The target is SdhE from Permianibacter, an FAD assembly factor, and the binder is a nanobody of 116 residues. The site is a mostly helical surface of SdhE that mixes hydrophobic and charged side chains and takes in some adjoining loops.

Target sequence, possibly one domain of the protein: MYENFATMIEQAEKRRLHYQCRRGMLELDVILLPYFEAMADQLDDAGIRRFAALLEEADPDLYTWLMGYGAPENPELLAAVAAIREFTLR

Starting nanobody: EVQLVESGGGLVQAGGSLGLSCSASGLTFSSGLVGWYRQAPGKQREFVARIFLFGSTEYADTVKGRFTISRDNAKNTVYLQMNSLKPEDTAVYYCSSLSAYSGRYWGQGTLVTVSS

Backbone model:
């Protein structure tokens, strides 16, 4: 019972984050969606929180960081961007 | 059915040039993140170059200034122009496309051999 309830909460959060990956800007969608679909079940709680925080940032900032034109000052956002960019190179 | 087909590989002397192309059917390159990778014998596959949807490009440090990726949307084809080739560029070269909705696809590869 407890495990099923926690699993239901985890799946609901993953669905919300998956929806948030759809920015309506194809350049971002082609990076964020494959990353989340591949990594969502492998990220620990801190990784999920960093990714969720990144998705709250504005699309122009995400574009700048994920395309390699700049980096966020926040270390947590920097870590999330680095992980995503490393994923796209594999 | 999606197919990516590389061509243009061959034997070339060090310092020479070679152009690779990759044609796609079943997907549209202008909708994906398209790139070139290579794998030398006994080594892991490594990133070479990619072109983003709006045409910006990125290169591995080892090929910057020597290799150029480009795309012809009308022909659904991506190219890799390789100049100033070195023996360490010898590898099987693969094109790849990452799509938001269908994942990543790979071609079969084309062999490039650079002799000294």
């Amino acid at each position: 019972m407890y495990e099923n309830f926690a699993t239901m909460i985890e799946q609901a959060e993953k669905r919300r984050l998956h929806y948030q990956c759809r920015r309506g800007m194809l350049e971002l969608d082609v990076i964020l969606l494959p990353y989340f679909e591949a990594m969502a079940d492998q990220l620990d709680d801190a990784g999920i929180r960093r990714f969720a925080a990144l998705l709250e940032e504005a699309d122009p900032d995400l574009y700048t960081w994920l395309m390699g034109y700049g980096a966020p000052e926040n270390p947590e956002l920097l870590a999330a961007v680095a992980a995503i960019r490393e994923f796209t190179l594999r | 059915e999606v197919q990516l087909v590389e061509s243009g590989g061959g034997l070339v002397q060090a310092g020479g040039s070679l152009g690779l192309s990759c044609s796609a059917s079943g997907l549209t390159f202008s909708s994906g993140l398209v790139g070139w990778y290579r794998q030398a014998p006994g080594k892991q596959r490594e990133f070479v170059a990619r072109i983003f949807l709006f045409g910006s490009t990125e290169y591995a440090d080892t090929v910057k200034g020597r290799f150029t990726i480009s795309r012809d949307n009308a022909k659904n084809t991506v190219y890799l122009q390789m100049n100033s080739l070195k023996p360490e560029d010898t590898a099987v070269y693969y094109c790849s496309s990452l799509s938001a909705y269908s994942g990543r696809y790979w071609g079969q590869g084309t062999l490039v051999t650079v002799s000294s």

Residues are numbered sequentially along each chain, not by an antibody scheme. Every structure and binding outcome here is a prediction from modelling, not a measurement. Each round makes one mutation in the template, the best design so far.

Q: How does mutating glutamate 58 to aspartate alter the way the binder recognises the target?

A: Predicted recognition worsens. In CDR2, Glu58 forms a salt bridge with the target's Arg85, whereas the variant has no reliable pose. Aspartate keeps the charge but is one carbon shorter, so it may not reach. Glu58 stays.

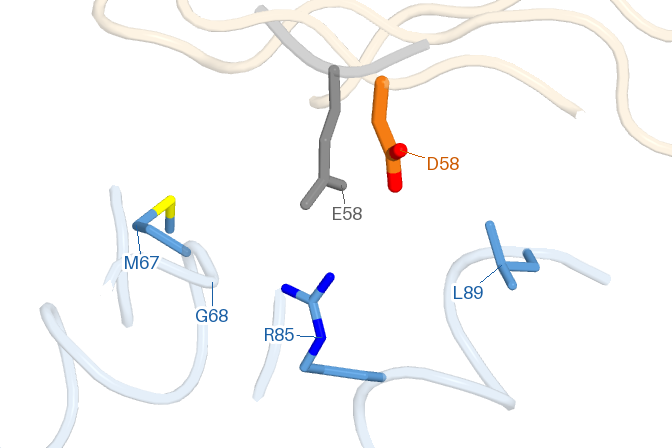
Glutamate 58 to aspartate near target Met67, Arg85 and Leu89, with the old side chain gray, the new one orange and target residues blue. Each close-up shows one of several predicted models, with close polar atoms joined by dashes; the text goes by what most predictions agree on, which may be fewer bonds.

Q: Does leucine 53 to phenylalanine do anything to binding?

A: Yes, it is predicted to weaken it. Leu53, in CDR2, rests against the target's Leu26 and Glu27. The variant cannot be placed with confidence, perhaps because a rigid ring is too bulky here. The template is unchanged.

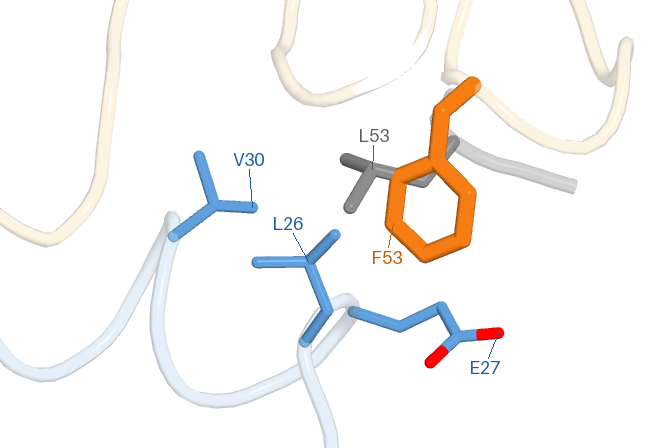
Leucine 53 to phenylalanine beside target Leu26, Glu27 and Val30.

Q: How does leucine 98 to isoleucine look for binding?

A: Poor; modelled binding deteriorates. Leu98, in CDR3, lies against the target's Pro34, and the variant's placement is uncertain. Isoleucine is the same size but branches nearer the backbone, which suggests that shape matters. Leucine is kept.

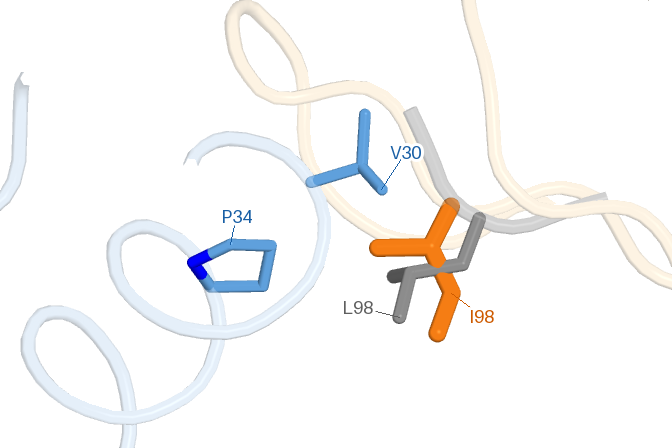
Leucine 98 to isoleucine beside target Val30 and Pro34.

Q: How does phenylalanine 52 to isoleucine alter recognition?

A: Computed recognition worsens. The CDR2 ring of Phe52 leans on the target's Met67, and no dependable complex emerges with isoleucine. A flat aromatic face probably suits methionine's flexible, sulfur-bearing chain better. The mutation is dropped.

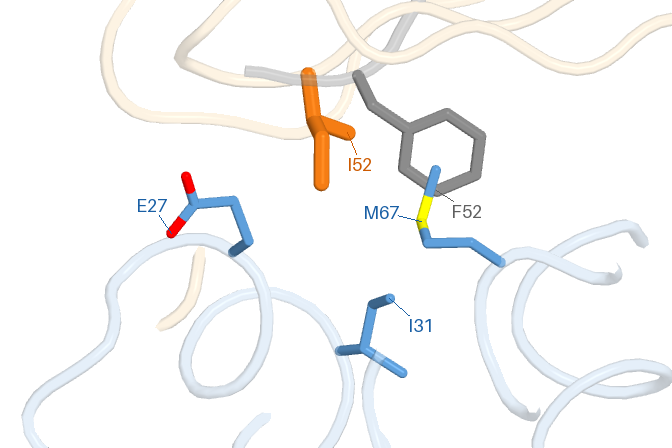
Phenylalanine 52 to isoleucine near target Glu27, Ile31 and Met67.

Q: Does arginine 50 to lysine affect binding at all?

A: Yes, it weakens predicted binding. Although close to the target's like-charged Arg85, Arg50 in CDR2 hydrogen-bonds to target Thr88 and packs against Leu89. The lysine variant finds no convincing pose, possibly for lack of arginine's broad, hydrogen-bonding tip. Arg50 remains.

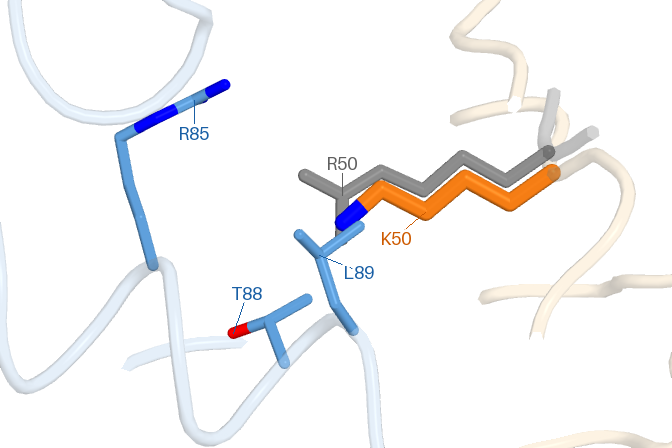
Arginine 50 to lysine beside target Arg85, Thr88 and Leu89.

Q: How does phenylalanine 54 to serine look?

A: Promising: predicted binding improves. Phe54, in CDR2, presses on the target's Glu27, while serine only brushes target Tyr63 and Tyr69. Such light contacts do not explain the gain, though a small, neutral polar group may be a better neighbour for glutamate. This becomes the template.

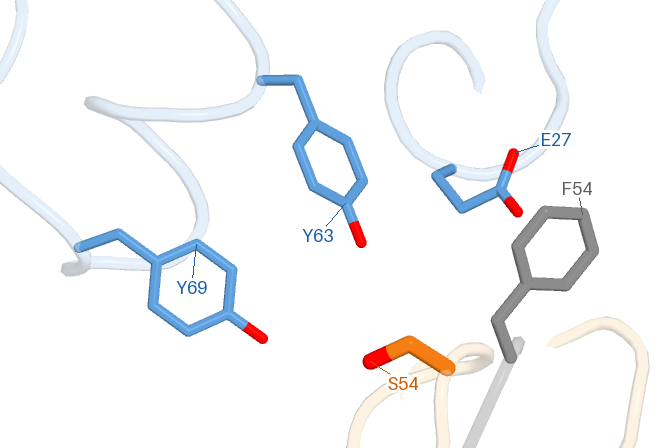
Phenylalanine 54 to serine near target Glu27, Tyr63 and Tyr69.

Q: How does phenylalanine 52 to tyrosine change recognition?

A: Predicted recognition worsens sharply. Phe52 packs against the target's Met67, but the tyrosine variant has no trustworthy placement. Only a hydroxyl is added, so this spot may tolerate little extra length or polarity. Phenylalanine stays.

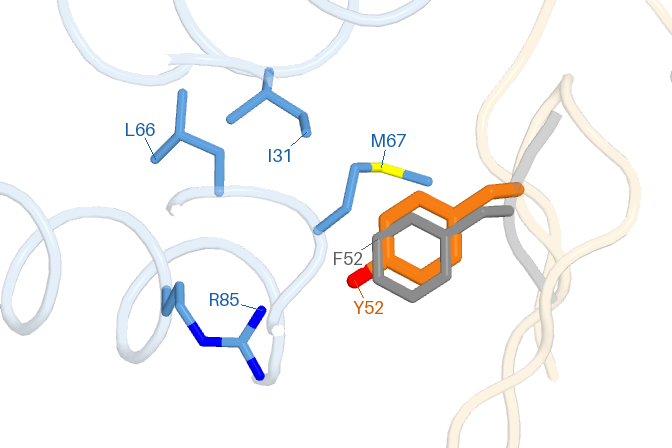
Phenylalanine 52 to tyrosine among target Ile31, Leu66, Met67 and Arg85.

Q: Does alanine 100 to glycine do anything to binding?

A: Yes, it greatly weakens modelled binding. Ala100, in CDR3, sits against the target's Asp29 and Val30, and with glycine the pose is uncertain. Losing the methyl group likely removes packing and loosens the loop. Alanine is retained.

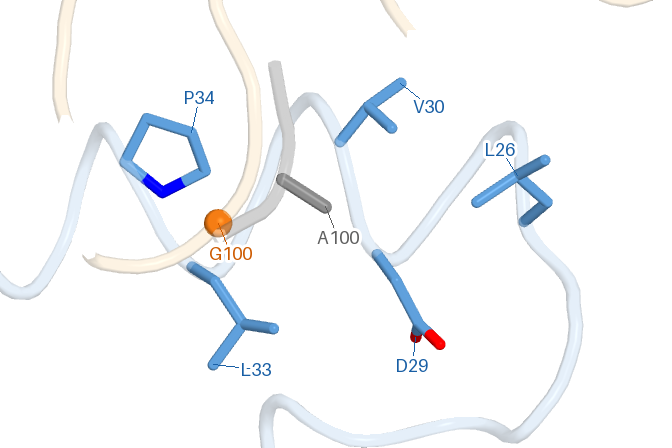
Alanine 100 to glycine near target Leu26, Asp29, Val30 and Pro34.

Q: What is the outlook for glutamate 58 to arginine?

A: Very poor; predicted binding deteriorates steeply, and the variant cannot be positioned reliably. Glu58's salt-bridge partner, target Arg85, would now face another positive charge. Taken with the aspartate result, this suggests a need for both negative charge and reach. The template stands.

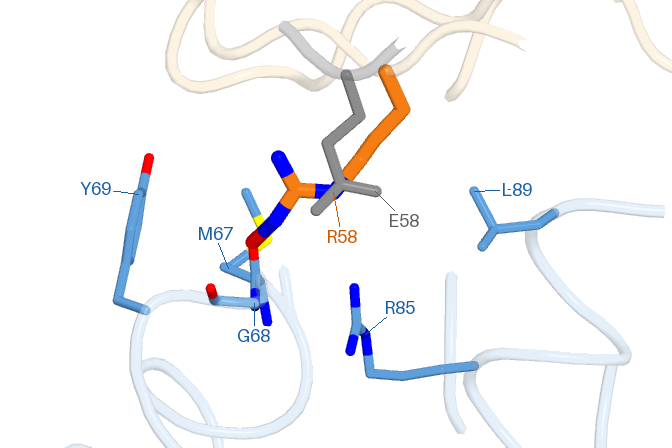
Glutamate 58 to arginine near target Met67, Tyr69, Arg85 and Leu89.

Q: How does arginine 50 to tyrosine alter recognition?

A: Computed recognition is far worse, with no credible pose. Tyrosine removes the like charge near the target's Arg85, but its stiff ring probably cannot reproduce arginine's hydrogen bond to target Thr88 and packing on Leu89. It is discarded.

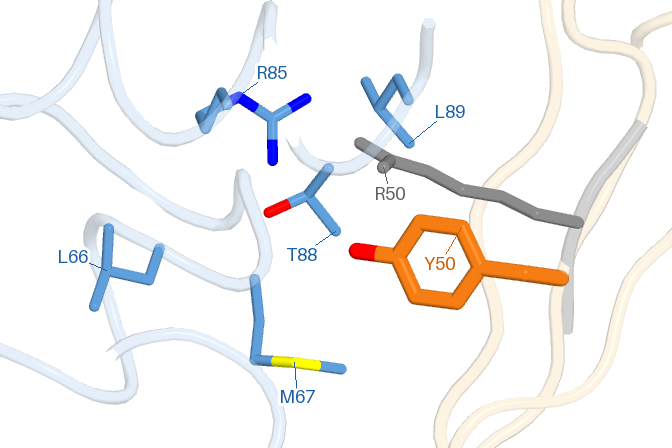
Arginine 50 to tyrosine near target Met67, Arg85, Thr88 and Leu89.

Q: Does arginine 50 to lysine affect binding now that the template carries Ser54?

A: Yes, it weakens predicted binding severely. Arg50 still engages the target's Thr88 and Leu89, and the lysine variant again lacks a settled pose. Neither keeping nor removing the charge helps, which points to arginine's particular geometry. Arg50 is kept.

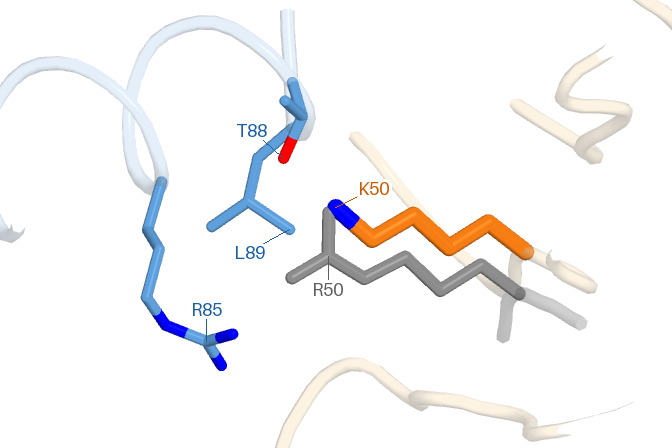
Arginine 50 to lysine in the Ser54 template, beside target Arg85, Thr88 and Leu89.

Q: How does the binder's leucine 33 to methionine look?

A: Very poor; modelled binding falls a long way. This CDR1 leucine, which meets target Val30 in the starting design, packs against target Thr88 in the template. Methionine yields no assured pose, perhaps because an unbranched, flexible chain fits less snugly. Leucine stays.

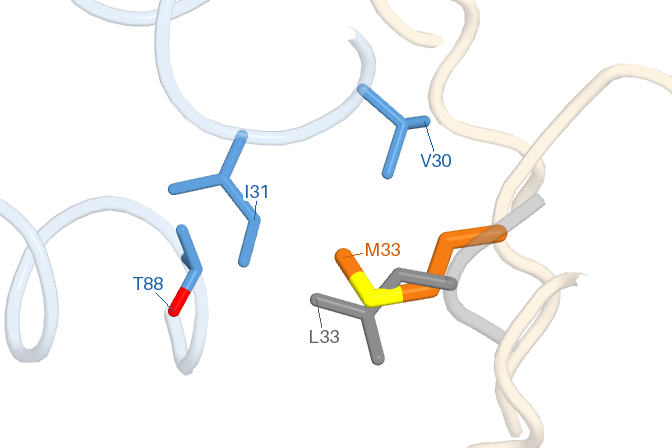
Binder leucine 33 to methionine near target Val30, Ile31 and Thr88.

Q: How does leucine 53 to valine alter recognition?

A: Predicted recognition improves greatly. Leu53 packs against the target's Leu26, Glu27 and Val30 in this template. Valine keeps the first two, and the binder's Ala100 also loses its contact with Val30, so the contacts do not account for the gain. Since phenylalanine fares worse, a compact side chain may simply seat better. Val53 joins the template.

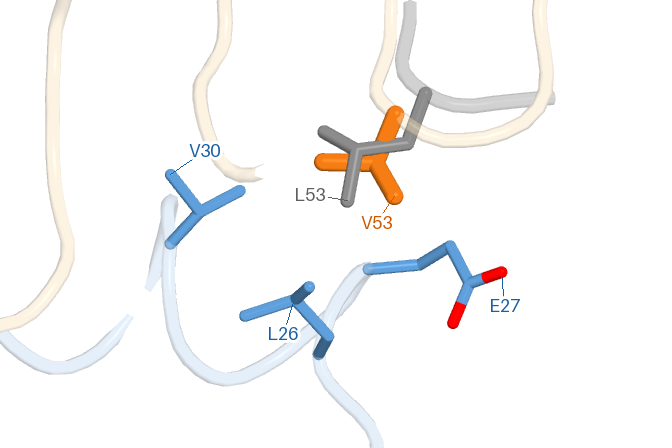
Leucine 53 to valine beside target Leu26, Glu27 and Val30.

Q: Does serine 54 to aspartate do anything to binding?

A: Yes, it is predicted to weaken it greatly. Ser54 now grazes the target's Glu27, Tyr63 and Met67, while the variant has no firm pose. Aspartate would bring a negative charge near Glu27, making repulsion a plausible cause. Serine remains.

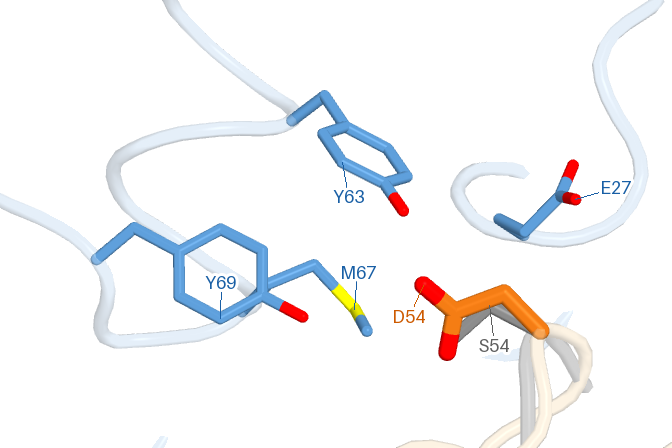
Serine 54 to aspartate, laid onto the earlier design's pose, near target Glu27, Tyr63, Met67 and Tyr69.

Q: How does serine 99 to threonine look for binding?

A: Promising: computed binding improves. Both residues at this CDR3 position make only glancing contact with the target's Val30 and Pro34, leaving the gain unexplained. Threonine's branching might steady the loop between the binder's Leu98 and Ala100. Thr99 is carried forward.

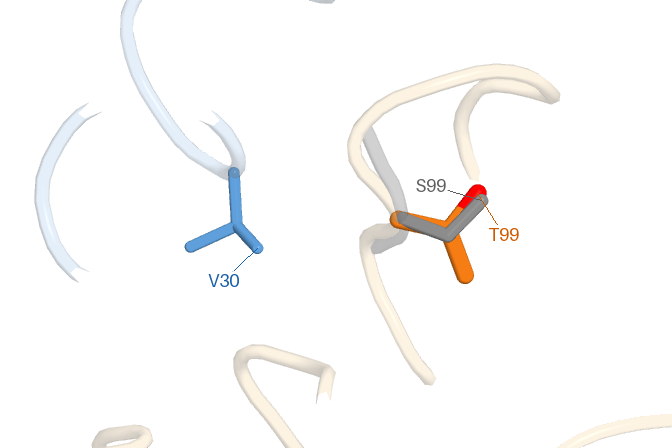
Serine 99 to threonine beside target Val30.

Q: How does phenylalanine 52 to tyrosine alter recognition with Val53 and Thr99 in place?

A: Predicted recognition is much worse. Tyrosine keeps the packing on target Met67 and adds a hydrogen bond to Arg85, but the binder's Leu98 loses its contact with target Thr88. Accommodating the hydroxyl may shift the interface at a cost the new bond cannot repay. Phe52 stays.

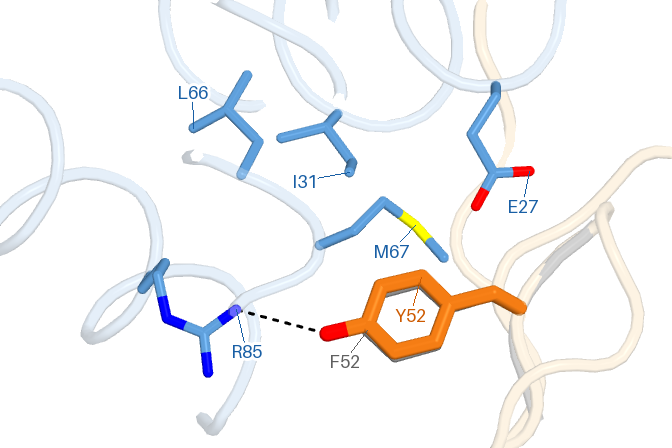
Phenylalanine 52 to tyrosine near target Glu27, Ile31, Met67 and Arg85.

Q: Does serine 56 to glycine affect binding at all?

A: Not really; it is predicted to be about neutral. Ser56, in CDR2, hydrogen-bonds to the target's Tyr69, which glycine only skims. That bond apparently contributes little. The template keeps serine.

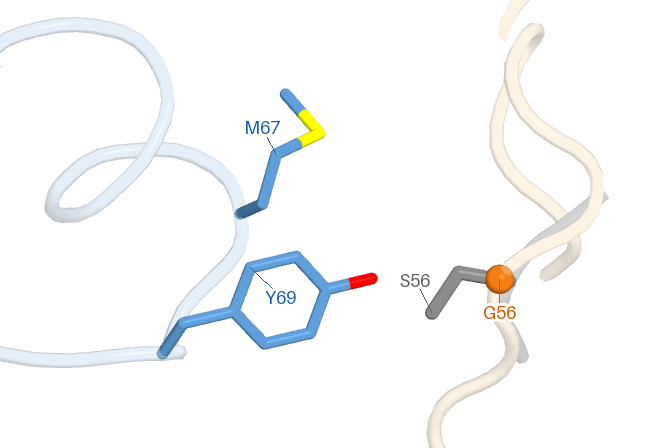
Serine 56 to glycine near target Met67 and Tyr69.

Q: How does the binder's phenylalanine 29 to isoleucine look?

A: Unremarkable, with modelled binding about the same. Neither side chain at this CDR1 position makes lasting contact with the target, which probably explains the indifference. The mutation is not adopted.

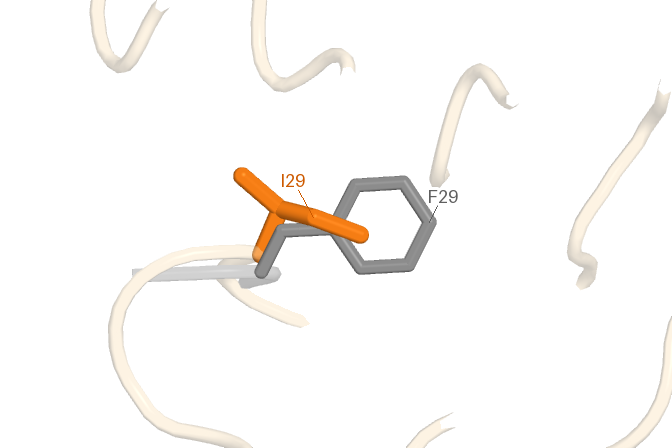
Binder phenylalanine 29 to isoleucine, with no target residue close enough to draw.

The best design overall carries leucine 53 to valine, phenylalanine 54 to serine and serine 99 to threonine. Its predicted binding is far better than the starting design's, and its interface is modelled with confidence.

Its sequence: EVQLVESGGGLVQAGGSLGLSCSASGLTFSSGLVGWYRQAPGKQREFVARIFVSGSTEYADTVKGRFTISRDNAKNTVYLQMNSLKPEDTAVYYCSSLTAYSGRYWGQGTLVTVSS

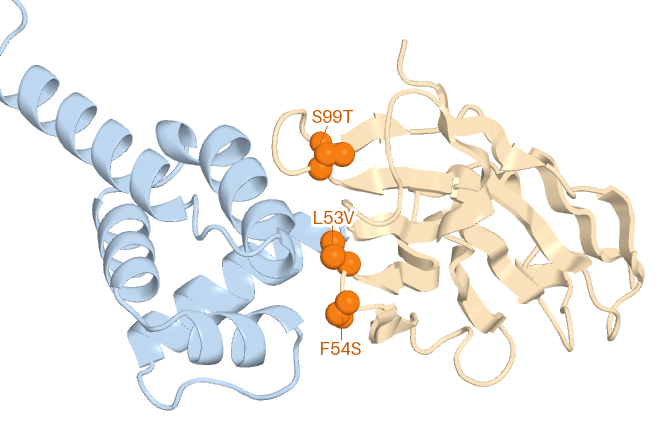
The whole final complex, with the target pale blue, the binder pale orange and side chains that differ from the start as orange spheres.

Against the target's Leu26, Glu27, Asp29 and Val30, the predictions favor compact hydrophobic side chains: binder Val53 and Ala100, both of which contact Val30 in the final model. Nearby they favor a small, neutral serine at binder position 54 and threonine at 99. They also favor binder Phe52 against target Met67, and leucines at binder positions 33 and 98 against target Thr88, with Leu98 reaching target Pro34 too.

Near the target's C-terminus, they favor binder Glu58 for its salt bridge to Arg85, and binder Arg50 for its contacts with Thr88 and Leu89. The binder's framework residues Tyr37 and Phe47 also pack on target Leu89, while Tyr37 and CDR3's Arg104 hydrogen-bond to the target backbone there, though none of the three is varied.

In the binder, the predictions argue against a large ring at 53, a ring or negative charge at 54, a shorter or positive residue at 58, and glycine at 100. Even conservative swaps at 33, 50, 52 and 98 are disfavored, whereas positions 29 and 56 tolerate the mutations tried.